Side-chain swaps in a minibinder against a Pseudoalteromonas DjlA-domain protein

Target, a co-chaperone DjlA N-terminal domain-containing protein from Pseudoalteromonas: MLNHLKKLLQNATASAPKPLELEFNTALAALMVEVMRSDGKTLESELNKIRNILISRCQLEGEQVETLLEQAQQQVDQAIDLYAFVKQINRQTSDVERIEIIELLWHVAFADGHLDSHEDHIIRKISGLLYVAHVDFIGAKIAAQDALQG

Starting binder, 94 residues: EEEEESREERFKAIIMAFMEFLREIAERLPPEAREEAERLMEEIEEEMEEGEGNLERLLYRVYIKFRRFLAKYLPDDEAEEYREEFREEFPYIQ

Predicted complex (target, then binder):
């Protein structure tokens, strides 16, 4: 149910970002955008899916989500790779919160009702960089699948 | 066929061990946690009896339920100790 991640996302708005530092919420949203991207593009329909997931799964408010996605798109467009996003997340998360992040990314991947190999590969790479154990990576995948079925 | 049956037996044994472990932890917790633990065990038993699907998938589902229970009712460091013990039982899920 992402309870720890939801609390973390709601608390992160208290800090002003430094010039070379990413805000935690923006880094997480950037990872969601990276998972959803197809052919190096991010379509509005894909952003709508991320928006809906942030509202429904993380219980963020719509205005907050719109600002967050705008910032995330800018960061993804400027980034060479996802290390900056992962580094910020590692600095501010526990093991449980990292597992919940992986579960959230699986929700993004399953939003189309179909998982492709690109999405699987990206989430696996992120999982390794977040030091998520294999059992928790698979468990997060199953949890996201089960939530879709009710 | 012999290999598949042996794997199923091992998964069932691990699931049963988790339920016994959950029962032991719940005895030391307040009534609301014990009631939730009982509901979790009933759900797991029902899923095992239905005989549907993959026992390996059920074991992951059991792990998820257990992890969430621990996070809700135990301090982080104590919950981590139990999660580590649980993960050590997972050599058969790879």
């Amino acid at each position: 149910m992402l309870n720890h991640l939801k609390k973390l996302l709601q608390n992160a708005t208290a800090s002003a970002p430094k010039p070379l530092e990413l805000e935690f919420n923006t880094a997480l949203a950037a990872l969601m955008v990276e998972v959803m991207r197809s052919d190096g593009k991010t379509l509005e329909s894909e952003l709508n899916k991320i928006r809906n997931i942030l509202i429904s799964r993380c219980q963020l408010e719509g205005e907050q989500v719109e600002t967050l996605l705008e910032q995330a798109q800018q960061q993804v467009d400027q980034a060479i790779d996802l290390y900056a996003f992962v580094k910020q997340i590692n600095r501010q998360t526990s093991d449980v919160e990292r597992i919940e992040i992986i579960e959230l990314l699986w929700h993004v991947a399953f939003a189309d009702g179909h998982l492709d190999s690109h999405e699987d590969h990206i989430i696996r790479k992120i999982s390794g960089l977040l030091y998520v154990a294999h059992v928790d990576f698979i468990g997060a995948k199953i949890a996201a699948q089960d939530a879709l079925q009710g | 066929e012999e290999e598949e049956e042996s794997r199923e037996e091992r998964f069932k044994a691990i699931i049963m061990a988790f339920m016994e472990f959950l029962r032991e932890i719940a005895e030391r917790l307040p009534p609301e946690a014990r009631e939730e633990a009982e509901r979790l065990m009933e759900e797991i038993e029902e899923e095992m009896e239905e005989g549907e699907g993959n026992l390996e998938r059920l074991l992951y589902r059991v792990y998820i339920k257990f992890r969430r229970f621990l996070a809700k009712y135990l301090p982080d460091d104590e919950a981590e100790e139990y999660r580590e013990e649980f993960r050590e039982e997972f050599p058969y899920i790879q």

The site is mostly helical. Target residues V135, I138, G139, I142 and A143 form a nonpolar strip, with I99 nearby and the acidic D95, E103, D136 and D146 around it. The binder meets this surface with helices 3 and 4. All structures and changes in binding described here come from computation, and none has been checked by experiment. Swaps are always in the binder, and each is made in the parent, the best design so far.

1. R61->H replaces a helix 3 arginine that forms a salt bridge with target D146. With this swap in the binder, predicted affinity falls. No reliable bound arrangement emerges, so the histidine's contacts are unknown. Being shorter and mostly uncharged, it is probably a poor partner for the aspartate.

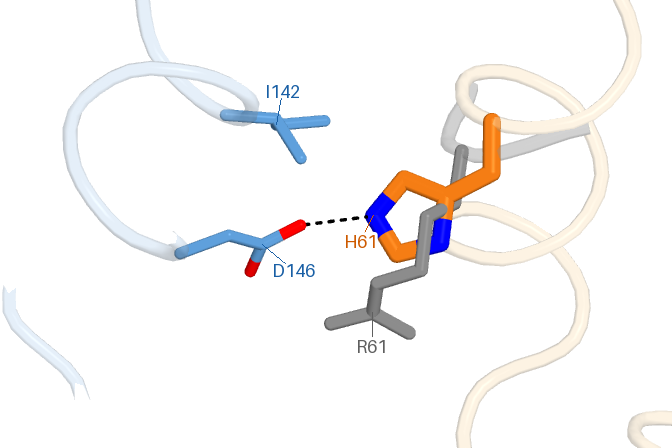
R61->H near target I142 and D146, with the old side chain gray, the new one orange and target residues blue. In every panel, a dashed line is a polar contact in that particular model; only those that persist from model to model count as bonds in the text.

2. Y60->R and R68->K are made together in helix 3, where Y60 rests on target V135, I138 and I142, and R68 pairs with target E103. The computed call: far worse. The binder cannot be placed with confidence. Putting a charge on the nonpolar strip seems the likelier cause, since lysine preserves the charge at 68, but this design does not separate the swaps.

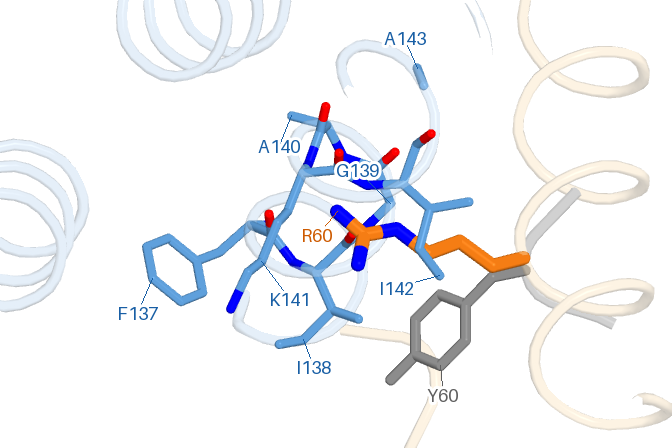
Y60->R, overlaid on the parent's pose, beside target residues F137 to A143.

3. I64->Y changes a helix 3 residue lying against target G139, I142 and A143. The swap is predicted to favor binding, and this design becomes the parent. The tyrosine covers target I99, E103, G139, A140 and A143 and hydrogen-bonds to E103, although it gives up I142 and binder Y63 loses touch with target D136. The small glycine and alanines probably leave room for a ring long enough to bring its hydroxyl to the glutamate.

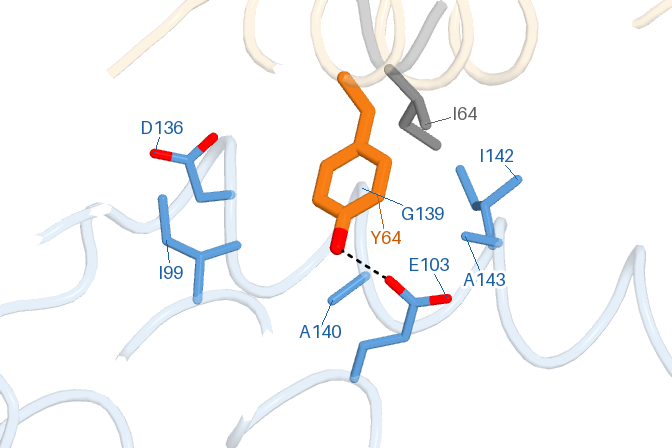
I64->Y among target I99, E103, D136, G139, A140, I142 and A143.

4. Y63->F removes the hydroxyl from a helix 3 tyrosine that now touches only target V135. Predicted affinity holds about level, and the parent is retained. Phenylalanine keeps the V135 contact. With the hydrogen bond to target D136 already absent, the hydroxyl presumably has little to contribute in this parent.

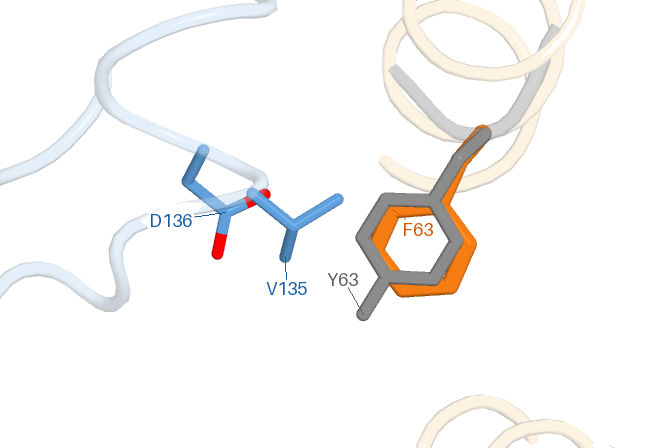
Y63->F beside target V135 and D136.

5. F21->M in helix 1 and P91->E in helix 4 alter residues with no lasting contact with the target. The predicted call: better, and both are carried forward. Neither new side chain settles on the target. Elsewhere, binder Y63 regains its packing and hydrogen bond with target D136, and target V135 gains binder R87 as a neighbor while losing binder I93. Replacing a proline could steady helix 4, and methionine could adjust the binder's own packing, but neither swap can be credited alone.

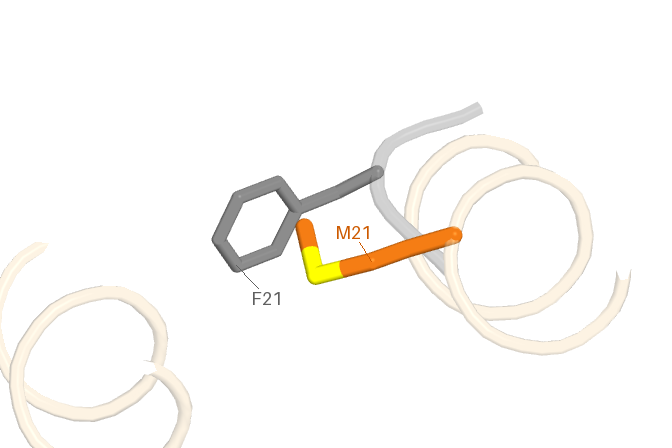
F21->M, with no target residue close enough to be drawn.

6. Y64->H puts a smaller ring in place of the tyrosine that spans target I99, E103, G139, A140 and A143. The swap is predicted to disfavor binding strongly. Histidine reaches only G139 and A143, the hydrogen bond to E103 disappears, and binder A71 parts from target V96. A ring alone appears insufficient: like the original isoleucine, histidine lacks tyrosine's reach.

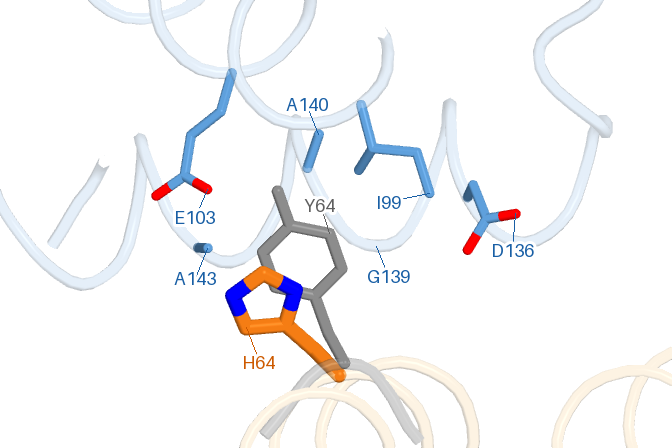
Y64->H among target I99, E103, D136, G139, A140 and A143.

7. R61->H is now combined with R67->K, also in helix 3. In the parent, R61 touches target I142 and pairs with D146, while R67 leans on target I99. With both swaps in place, predicted affinity falls steeply, and no dependable pose is found. The result agrees with design 1 in suggesting that the D146 salt bridge matters, but the lysine's share of the loss is unknown.

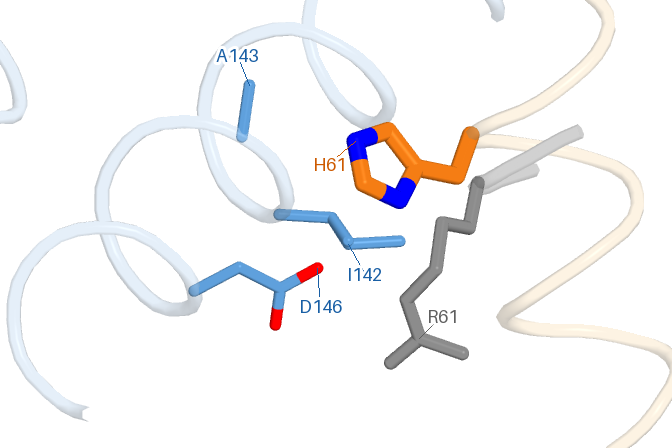
R61->H near target I142, A143 and D146.

8. R87->Y replaces a helix 4 arginine that contacts target A133 and V135 and forms a salt bridge with D136. The computed call: little difference, so R87 stays. Tyrosine keeps both packing contacts and offers D136 a hydrogen bond instead. A large side chain with a polar tip seems to suffice, charged or not.

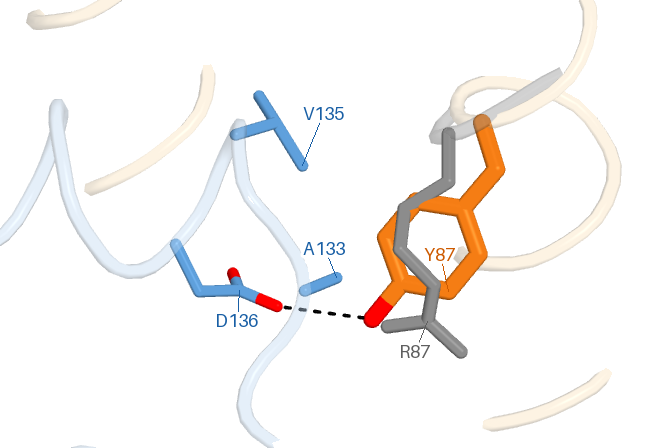
R87->Y beside target A133, V135 and D136.

9. R57->L changes a helix 3 arginine that lies on target I142, hydrogen-bonds to Q145 and pairs with D146. The swap is expected to disfavor binding. Leucine retains only the I142 contact. It can stand in for arginine's nonpolar stem, so the loss probably comes from the missing charged tip.

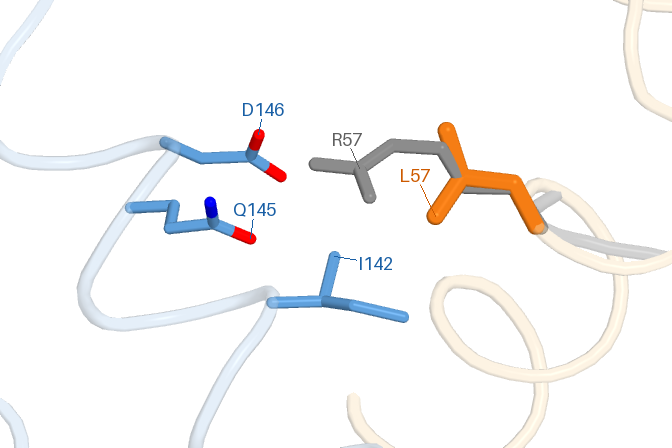
R57->L beside target I142, Q145 and D146.

10. A71->V enlarges a helix 3 residue that touches target V96. With valine in the binder, predicted affinity rises, and this design becomes the parent. V71 contacts target H4 as well as V96, and binder R83 in helix 4 gains a salt bridge to target D95. The added methyl groups plausibly fill space at the edge of the interface.

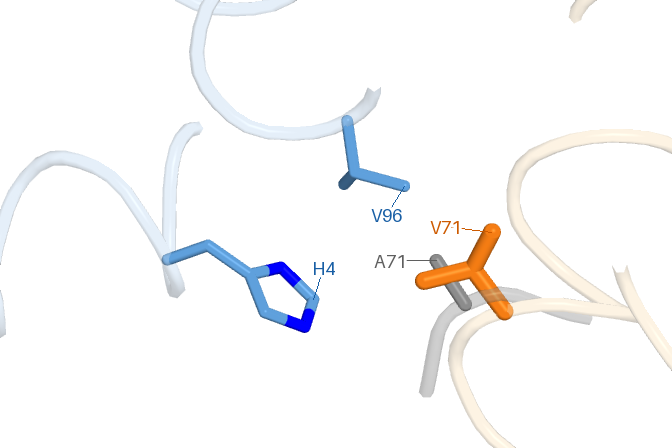
A71->V beside target H4 and V96.

11. Y60->D and R83->Q are introduced together. Y60 covers target V135, I138 and I142 and here hydrogen-bonds to H134, while R83 pairs with target D95. The predicted call: far worse, with no trustworthy placement of the binder. Aspartate would bring a short, negative side chain to a nonpolar strip ringed by acids, and glutamine cannot form a salt bridge. Both designs that put a charge at 60 fare badly, which suggests that the ring matters, though each includes a second swap.

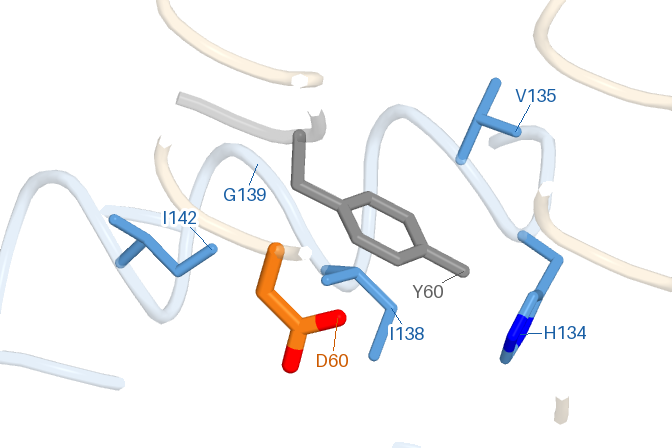
Y60->D beside target H134, V135, I138, G139 and I142.

12. Y63->L and R68->E both fall in helix 3. Y63 contacts target V135 and D136, hydrogen-bonding to the latter, and R68 touches target M1 and pairs with E103. Together the swaps are predicted to disfavor binding. L63 keeps only V135, while E68 still touches M1 but places a negative charge close to E103. Repulsion, the lost contacts with D136, or both could be responsible.

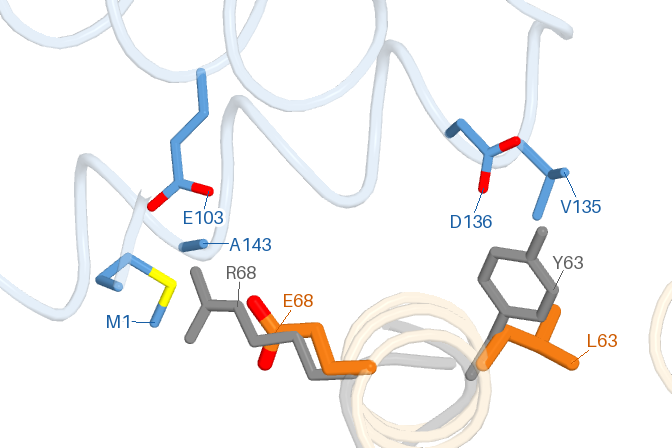
Y63->L and R68->E near target M1, E103, V135, D136 and A143.

13. I44->T alters a helix 2 residue with no persistent target contact, and F90->M alters a helix 4 residue resting on target V135. With the pair in the binder, predicted affinity rises, and both are carried forward. T44 makes no lasting contact either, and M90 still rests on V135. The contacts do not explain the gain or show which swap produces it.

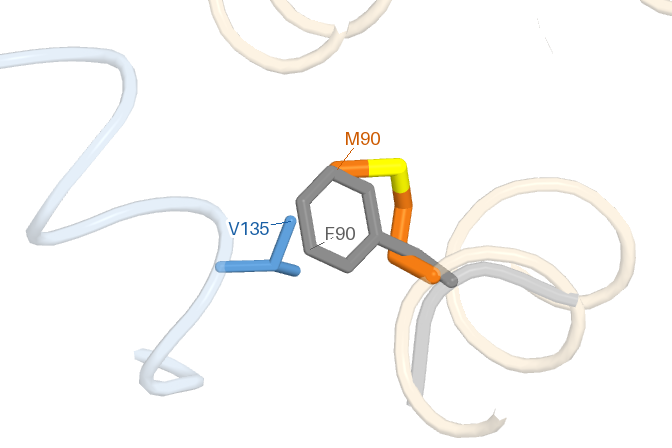
F90->M beside target V135.

14. R68->N shortens and neutralizes the side chain that pairs with target E103. The computed call: about the same, and the parent stands. Asparagine has no stable contact with the target, so this salt bridge appears dispensable, perhaps because binder Y64 already engages E103.

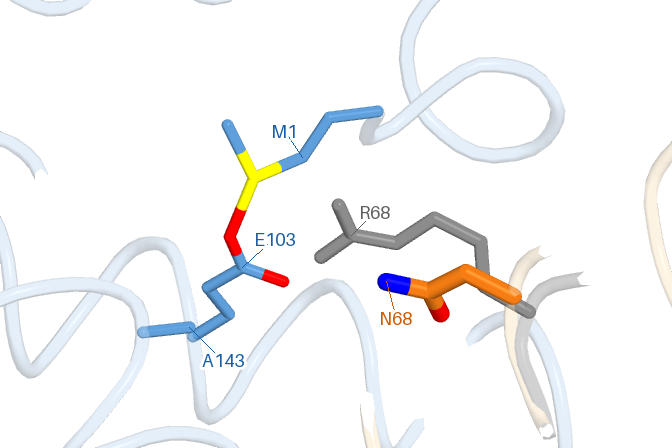
R68->N near target M1, E103 and A143.

15. R68->K, on its own this time, again replaces the arginine paired with target E103. Its predicted influence on binding is roughly neutral, and R68 is retained. Lysine preserves the salt bridge. Although the parents differ, this tolerance points to Y60->R as the main cause of the loss in design 2.

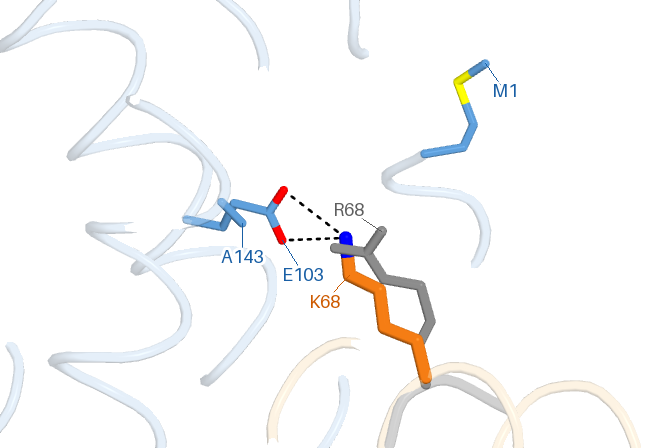
R68->K near target M1, E103 and A143.

The best overall is design 13, which carries F21->M, I44->T, I64->Y, A71->V, F90->M and P91->E. It has a confidently modelled interface and is predicted to bind far better than the starting binder.

Final binder: EEEEESREERFKAIIMAFMEMLREIAERLPPEAREEAERLMEETEEEMEEGEGNLERLLYRVYYKFRRFLVKYLPDDEAEEYREEFREEMEYIQ

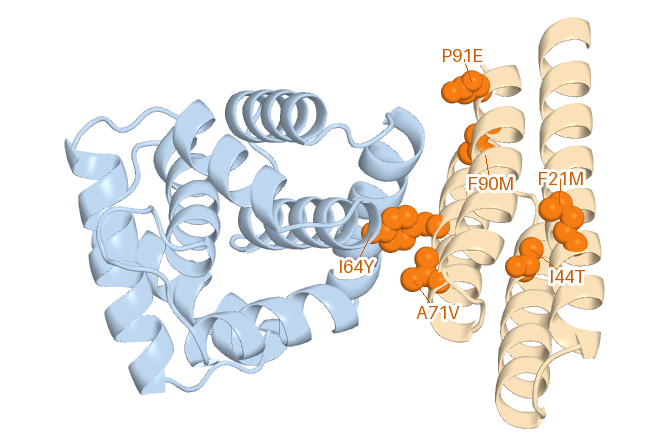
The final complex, with the target pale blue, the binder pale orange and side chains that differ from the start shown as orange spheres.

Against this target, the predictions favor a helix that lays aromatic rings on the nonpolar strip and offers positive charges to the neighboring acids. Binder position 64 does best as tyrosine, which lies over target G139, A140 and A143 and reaches I99 and E103. Tyrosine at 60 covers target V135, I138 and I142. Arginines at 57 and 61 suit target D146, and valine at 71 improves on alanine against target V96. Other positions appear more forgiving: 63 accepts phenylalanine when its hydrogen bond is absent, 87 accepts tyrosine, and 68 accepts lysine or asparagine.

The predictions argue against histidine at 61 or 64 and leucine at 57. With less certainty, because the swaps come in pairs, they also discourage a charge at 60 and an acid at 68 facing target E103.